The starting design is a 123-residue nanobody modelled against the sporulation initiation factor Spo0A from Clostridia.

Target sequence: MKKQIDYACLIEMVAEMEGCSVAEIRQEIEKAMLDAMQNKDPSVQEHWKAMSPDGKIPTVEEVMQYLMKLMMDA

Starting nanobody: QVQLQESGGGLVQAGGSLRLSCTASGRPFILYNMGWFRQAPGKDREFVAAIDGATGSTDNAGSVKGRFTISRDNAKNTVYLQMNSLKPEDTAVYYCAAVRVFGRVRDGGNDYWGQGTQVTVSS

Co-folded model of the target and the binder:
Amino acid sequence: MKKQIDYACLIEMVAEMEGCSVAEIRQEIEKAMLDAMQNKDPSVQEHWKAMSPDGKIPTVEEVMQYLMKLMMDA
Amino acid sequence: QVQLQESGGGLVQAGGSLRLSCTASGRPFILYNMGWFRQAPGKDREFVAAIDGATGSTDNAGSVKGRFTISRDNAKNTVYLQMNSLKPEDTAVYYCAAVRVFGRVRDGGNDYWGQGTQVTVSS
């Protein structure tokens, strides 16, 4: 529950900071996911496998968590 | 909508240096990788350099490797291209570009492009 709340809150915070709707943030992430699913470049495929180790399509929240982790680890 | 504004272009003698800036305004900025392309008269637009928004990893075209350095200031929504040891062959309009995360700037299918800034290198 706390982990799920953190993900949803993050998307809402980003939408407020960027001055757009949550729907716009979700749409942008969905477009990025579709592009990544079709990209055969090994570096893109590694991102996809990290977000979806079981092959299922990750949620927008899971993708946002992954991006934040990349930014924090860099 | 992301808007990209380049600055810093101009006329410079061969061997000189310029620093280009590209400021992104609009949203959602944190979801984009950014970089630079250039187009000389009569030639196709070519990739110059890119920087990953999440990791900060950089990618440079071979023709500018060792001479150009790309960097990013996320607090200012700005990407920089430091151009050293300029040659007349670097003369071109330089375009800032942005693509959604997981996309690669060098592939050329960028989501947003700036208007371009002229760089002219005289011999």
């Amino acid at each position: 529950m706390k982990k799920q709340i953190d993900y949803a809150c993050l998307i809402e915070m980003v939408a407020e900071m960027e001055g757009c709707s949550v729907a716009e943030i979700r749409q942008e992430i969905e477009k990025a996911m579709l592009d990544a699913m079709q990209n055969k470049d090994p570096s893109v495929q590694e991102h996809w496998k990290a977000m979806s180790p079981d092959g299922k399509i990750p949620t927008v929240e899971e993708v946002m968590q992954y991006l934040m982790k990349l930014m924090m680890d860099a | 909508q992301v808007q990209l504004q380049e600055s810093g272009g101009g006329l410079v003698q061969a061997g000189g240096s310029l620093r280009l800036s590209c400021t992104a305004s609009g949203r959602p900025f944190i979801l984009y990788n950014m970089g630079w392309f250039r187009q000389a008269p009569g030639k196709d637009r070519e990739f110059v350099a890119a920087i990953d928004g999440a990791t900060g990893s950089t990618d440079n075209a071979g023709s500018v490797k060792g001479r150009f350095t790309i960097s990013r200031d996320n607090a200012k929504n700005t990407v920089y291209l430091q151009m050293n040891s300029l040659k007349p062959e670097d003369t071109a309009v330089y375009y800032c570009a942005a693509v959604r995360v997981f996309g690669r700037v060098r592939d050329g299918g960028n989501d947003y492009w700036g208007q371009g800034t002229q760089v002219t290198v005289s011999s």

Every verdict on binding comes from a predicted interface, so structures and outcomes alike are computed rather than measured. Numbering is sequential along each chain, with no antibody scheme, and all edits are to the binder.

The nanobody sits on a mostly helical surface. In CDR3, F102 nestles among target A32, A36, H47, M51, V63, Y66 and L67, and V101 also meets that leucine. Binder R100 and R104 form salt bridges with target E28 and D41, respectively. In CDR1, P28 rests against target E18, I25 and E28, the F29 backbone hydrogen-bonds to target E18, and Y32 hydrogen-bonds to target E28. In CDR2, A54 lies against target L70.

## Candidate 1: P28->V

The predicted affinity with P28->V trails that of the starting design, which remains the working design. The proline fits against target E18, I25 and E28, while the valine variant cannot be placed reliably. Both side chains are small and nonpolar, so the loss may reflect the way proline's ring constrains the loop.

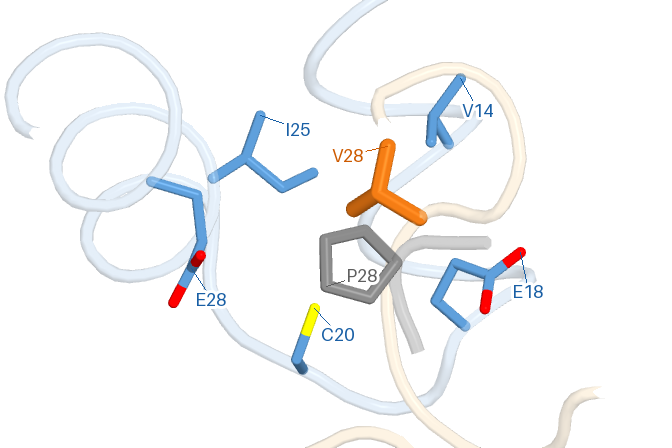
P28->V, with the old side chain gray, the new one orange, and target V14, E18, C20, I25 and E28 blue. These views use one predicted model apiece and draw its polar contacts as dashes; a bond that most other predictions lack is treated as absent in the text.

## Candidate 2: F29->Y and T55->I

Together, F29->Y and T55->I are expected to weaken the complex, and neither is kept. Binder F29 bonds to target E18 through its backbone, which tyrosine could also do, and T55 in CDR2 only grazes target A74. These contacts do not explain the loss, and the variant's position is uncertain.

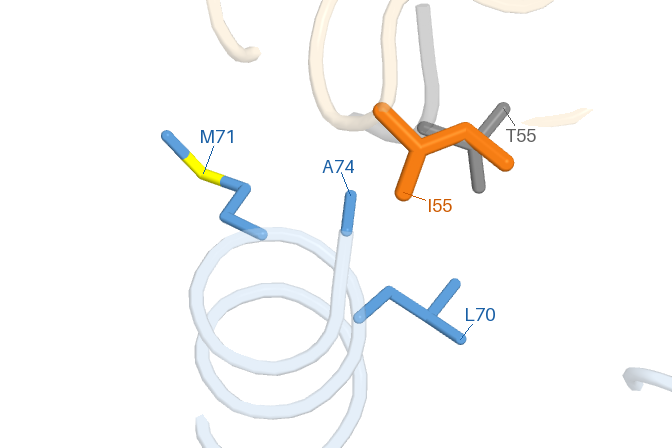
T55->I near target L70, M71 and A74, with the variant laid onto the earlier pose.

## Candidate 3: G53->A

For binding to the target, G53->A is computed to be favorable, and it enters the working design. This CDR2 glycine has no consistent contact, whereas alanine just reaches target M71. The added methyl may supply a little nonpolar contact or restrict a flexible backbone.

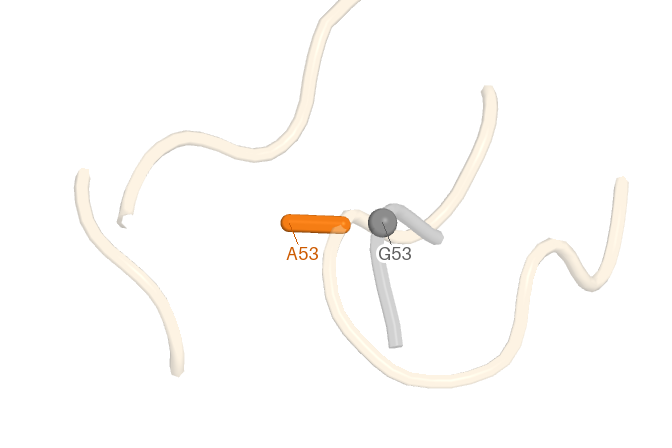
G53->A, with no target residue close enough to be drawn.

## Candidate 4: Y32->I and F102->L

If the binder acquires Y32->I and F102->L, the complex is predicted to be far less stable, so both are dropped. Isoleucine lacks the hydroxyl suited to bonding with target E28, and leucine offers less surface than phenylalanine to the largely nonpolar pocket around target M51, V63 and L67. No dependable pose emerges, and either edit could be responsible.

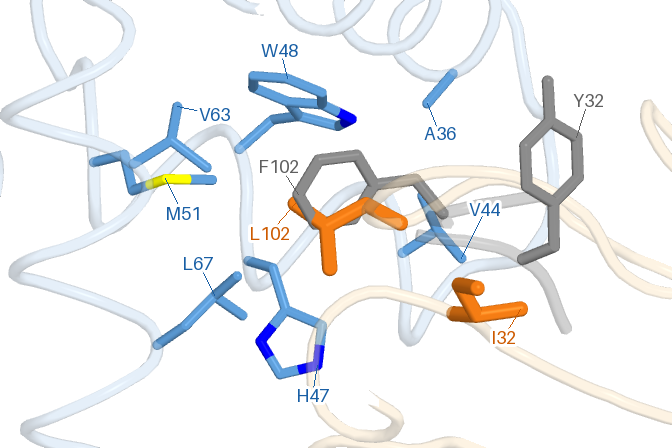
F102->L and Y32->I, with target residues including A36, H47, M51, V63 and L67.

## Candidate 5: R27->W and F102->H

The mutant with R27->W and F102->H is expected to bind far less avidly than the working design, which stands. Before the edits, R27 in CDR1 lies along target E18, G19 and C20; afterward, the binder's placement is unresolved. Histidine keeps a ring at position 102 but is smaller and more polar, plausibly a poor match for the pocket. The bulky tryptophan may also contribute.

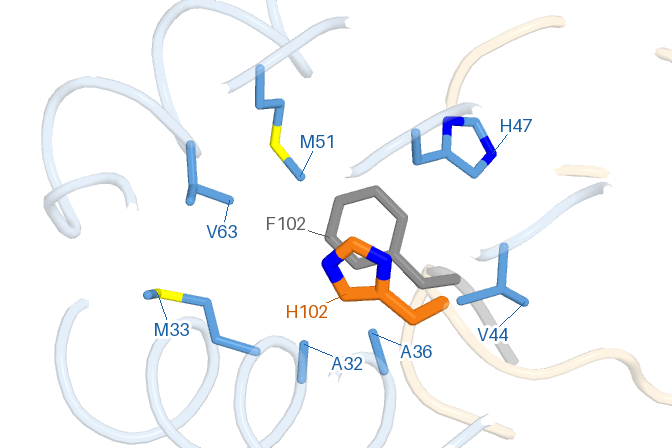
F102->H overlaid on the earlier pose, with target residues including A32, A36, H47, M51 and V63.

## Candidate 6: A54->V, R100->N and D111->N

With A54->V, R100->N and D111->N, modelled engagement with the target fades sharply, and the set is discarded. In the working design, A54 meets target L70, R100 forms salt bridges with target E28 and D35, and D111 sits near the like charge of target D35. The new contacts are uncertain. Losing the arginine's bridges may outweigh any relief from neutralizing D111, though crowding by valine is also possible.

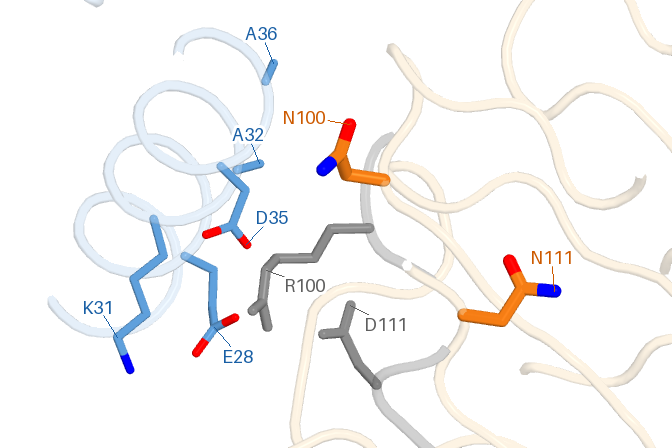
R100->N and D111->N, with target E28, K31, A32, D35 and A36.

## Candidate 7: F29->Y and Y32->R

The computed affinity with F29->Y and Y32->R falls far below that of the working design, so neither carries forward. Arginine might seem a natural partner for target E28, but Y32 both hydrogen-bonds to that glutamate and leans against it, a fit that a flexible chain may not reproduce. The variant has no trustworthy pose, and F29->Y, at the backbone contact with target E18, may share the blame.

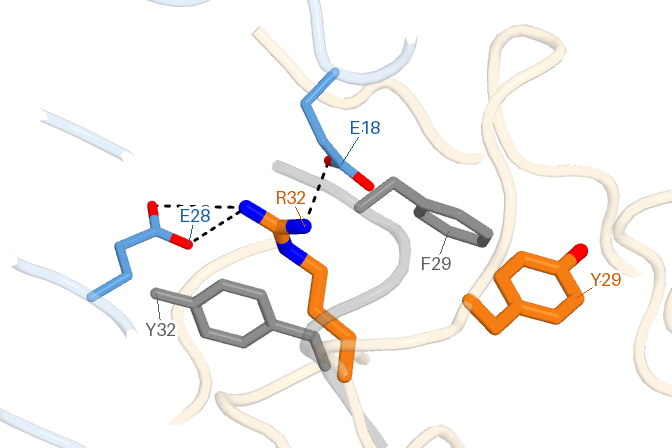
Y32->R and F29->Y, with target E18 and E28.

## Candidate 8: P28->A, Y32->R and F102->M

Combining P28->A, Y32->R and F102->M is expected to weaken the complex greatly, and the working design is unchanged. The edits remove the CDR1 rings that rest on target E28 and put a flexible chain where CDR3 fills the pocket. Methionine preserves nonpolar character but not shape. With no clear placement, the three effects cannot be separated.

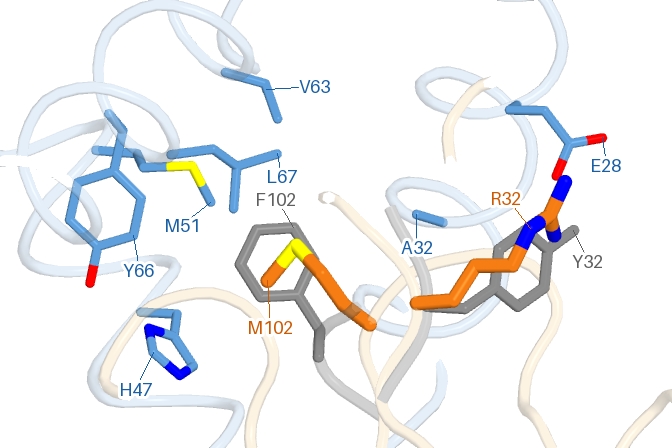
F102->M and Y32->R laid onto the earlier pose, with target residues including E28, H47, M51 and Y66.

## Candidate 9: R100->D

R100->D is predicted to be strongly unfavorable for binding, and arginine stays. It lies against target K31 and A32 and pairs with target E28 and D35, despite the lysine's nearby positive charge. Aspartate is shorter and would bring a negative charge toward those acids. Although the variant cannot be positioned with confidence, this lone edit suggests that the site depends on positive charge, reach or both.

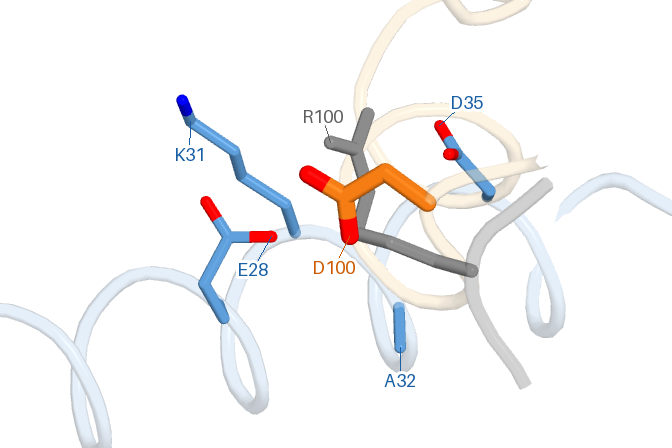
R100->D superimposed on the earlier pose, with target E28, K31, A32 and D35.

## Candidate 10: F102->Q

Given F102->Q alone, the modelled complex is far less stable, and phenylalanine is retained. Its ring sits among target side chains such as M51, V63, Y66 and L67, while the glutamine variant finds no convincing pose. Burying a polar amide there would probably cost favorable contact with water without replacing the ring's packing. This fits the earlier losses involving position 102.

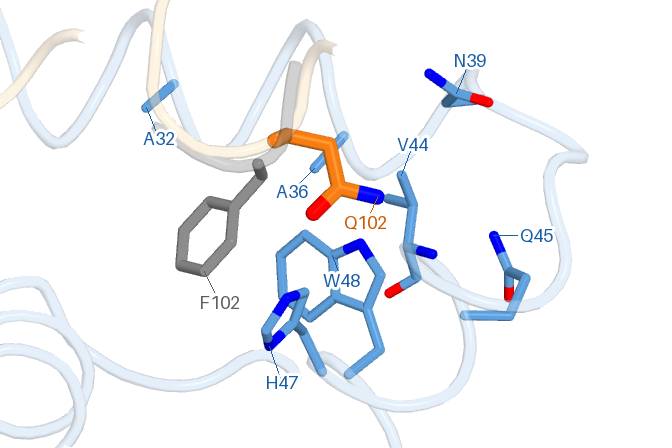
F102->Q laid onto the earlier pose, with target residues including A32, A36, V44, H47 and W48.

## Candidate 11: R27->H, L31->Y and T55->W

The mutant carrying R27->H, L31->Y and T55->W is predicted to bind far less avidly and is set aside. In the working design, R27 lies along target E18 to C20, L31 brushes target I25, E28, I29 and L67, and T55 skims target L70 and A74. Light contact need not mean spare room, so the larger aromatics may crowd the interface. There is no reliable pose to confirm this.

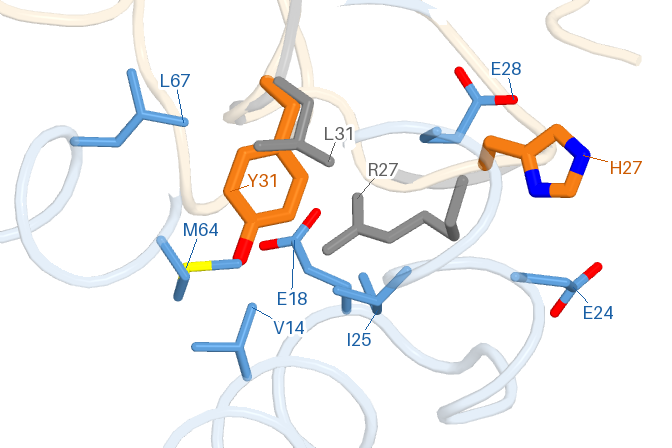
R27->H and L31->Y overlaid on the earlier pose, with target residues including E18, I25, E28 and L67.

## Candidate 12: R27->H and G109->A

With R27->H and G109->A, predicted engagement intensifies, and both join the working design. Histidine gives up the arginine's contacts with target E18, G19 and C20 without making lasting ones of its own. Position 109 in CDR3 has no stable target contact with either residue, so the contacts leave the gain unexplained.

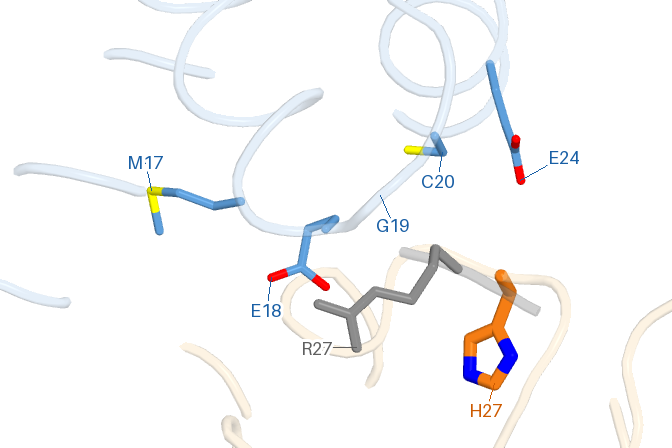
R27->H, with target M17, E18, G19, C20 and E24.

## Candidate 13: A109->G

The computed affinity with A109->G roughly equals that of the working design, which keeps A109. Neither residue engages the target consistently. Since undoing this half of candidate 12 changes little, R27->H probably accounts for that gain. It also points to L31->Y or T55->W as the likelier cause of the loss in candidate 11.

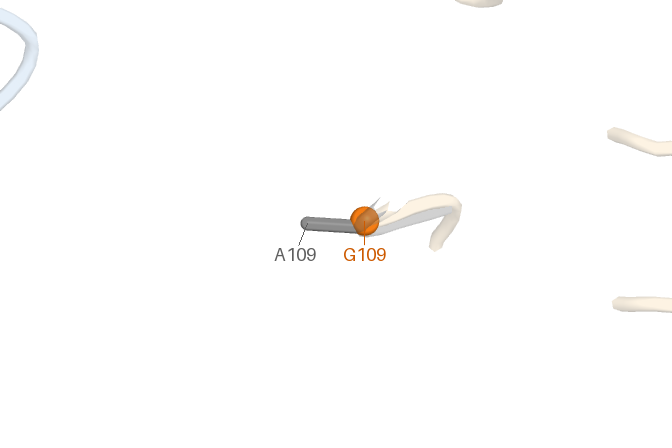
A109->G, with no target residue near enough to appear.

## Candidate 14: H27->R, D107->P and D111->L

Together, H27->R, D107->P and D111->L are expected to strengthen the complex greatly, and all three carry forward. The restored R27 now lies against target E28 and forms a salt bridge with it, though near the like charge of target K31. In CDR3, the edits remove D107 from beside target D41 and D111 from beside target D35. Neither replacement holds a target contact, which suggests relief of repulsion between acids.

Elsewhere, binder R106 gains a salt bridge with target D41, binder R104 loses its packing against that aspartate, and binder T55 settles against target A74. No single edit can take the credit, particularly as histidine appears preferable at position 27 in the earlier setting.

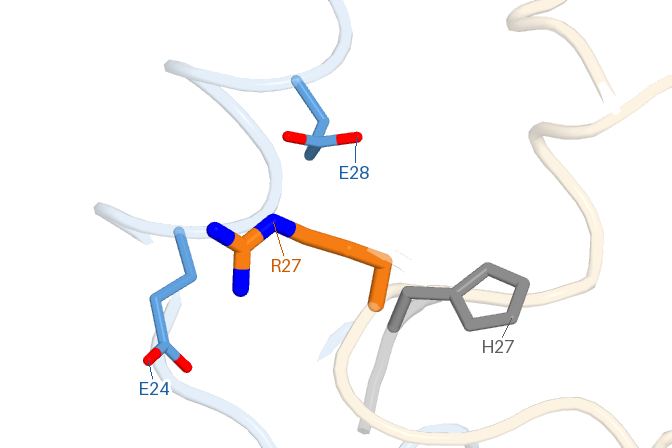
H27->R, with target E24 and E28.

## Candidate 15: P28->Y, Y32->D and F102->S

The combination of P28->Y, Y32->D and F102->S is computed to be strongly unfavorable and is not adopted. It replaces the compact proline beside target I25 with a bulky aromatic, puts an acid at a position facing target E28, and leaves a small polar group for the nonpolar pocket. Each is a plausible liability, but the variant's binding mode is unresolved.

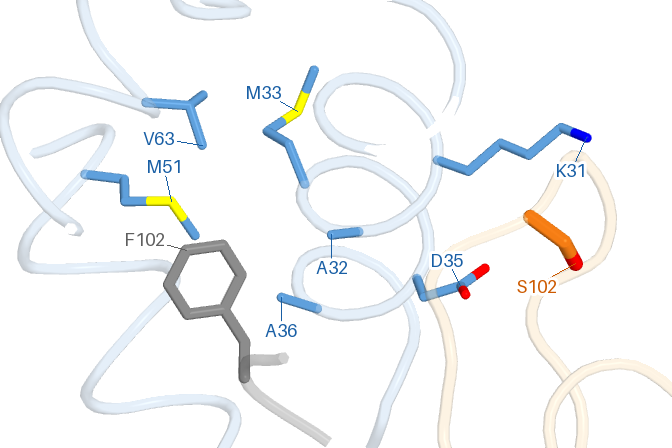
F102->S laid onto the earlier pose, with target residues including A32, A36, M51 and V63.

## Candidate 16: F29->M and L31->I

If the binder takes on F29->M and L31->I, the complex is expected to be far less stable, so the working design stands. Binder L31 now rests on target I29, and the F29 backbone still bonds to target E18. The variant cannot be placed securely. Both edits preserve nonpolar character, so shape may be the issue: isoleucine branches closer to the backbone, and losing the phenyl ring could unsettle CDR1.

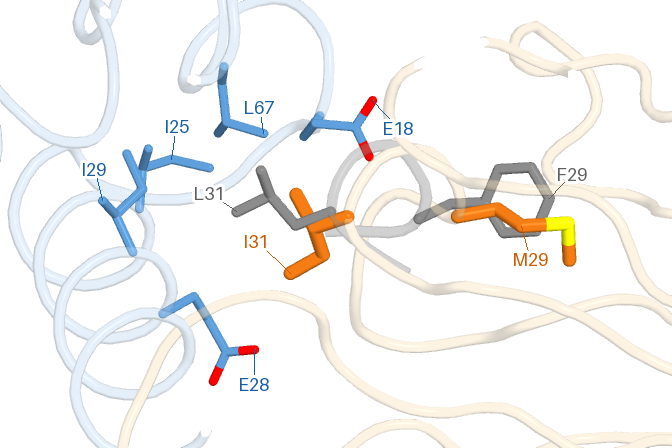
L31->I and F29->M overlaid on the earlier pose, with target E18, I25, E28, I29 and L67.

## Candidate 17: L31->F

The L31->F mutant is predicted to bind less avidly than the working design, and leucine stays. Where leucine meets target I29, phenylalanine also presses against target I25, E28 and L67, and binder P28 gains contact with target C20. The broader contact does not explain a loss, although accommodating the ring may strain the loop.

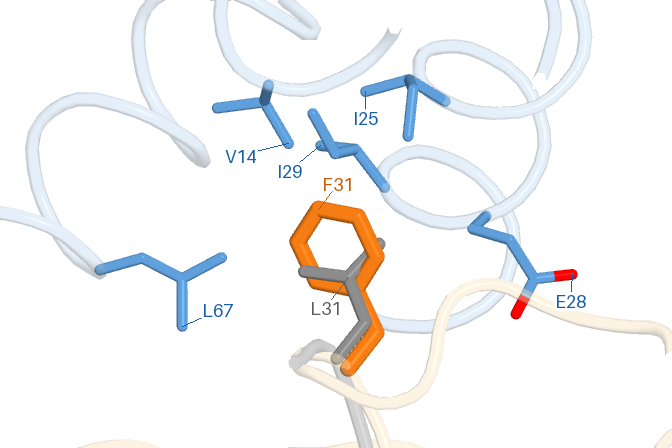
L31->F, with target V14, I25, E28, I29 and L67.

## The resulting design

Candidate 14 ranks best overall, with predicted binding far better than that of the start. It differs from the start by G53->A, D107->P, G109->A and D111->L.

Final sequence: QVQLQESGGGLVQAGGSLRLSCTASGRPFILYNMGWFRQAPGKDREFVAAIDAATGSTDNAGSVKGRFTISRDNAKNTVYLQMNSLKPEDTAVYYCAAVRVFGRVRPGANLYWGQGTQVTVSS

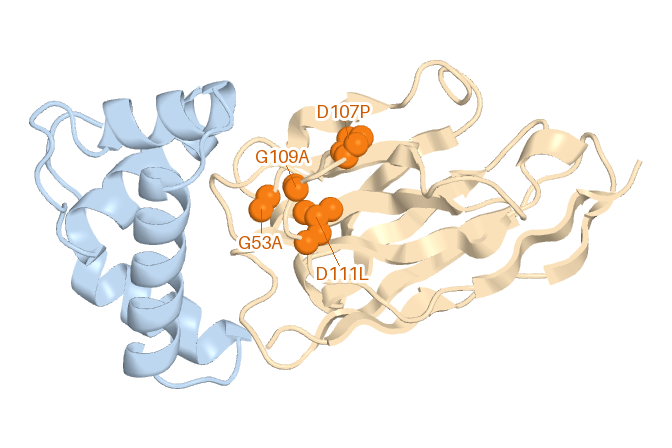
The whole final complex, with the target pale blue, the binder pale orange and the side chains that differ from the start as orange spheres.

## What this target wants

The predictions favor a CDR3 with a nonpolar aromatic ring at position 102, filling the pocket between the target's helices, and a long, positive side chain at 100, reaching target E28 and D35. Single edits support both most directly. Alongside them, binder V101 meets target L67, and binder R104 and R106 pair with target D41. Uncharged residues at binder positions 107 and 111 appear to suit this acidic surroundings, though their benefit is seen only jointly and with R27 restored.

In CDR1, the predictions favor proline at 28 and leucine at 31. Binder F29 and Y32 also seem worth preserving, on the evidence of combined edits, while the preference at 27 may depend on context. In CDR2, alanine is favored over glycine at 53, and the best design keeps small residues at 54 and 55 against target L70 and A74. Glycine and alanine serve about equally at binder position 109.

The predictions argue against acids facing target E28, D35 or D41, against smaller or polar replacements for binder F102, and against adding bulk to CDR1 simply to touch more of the target.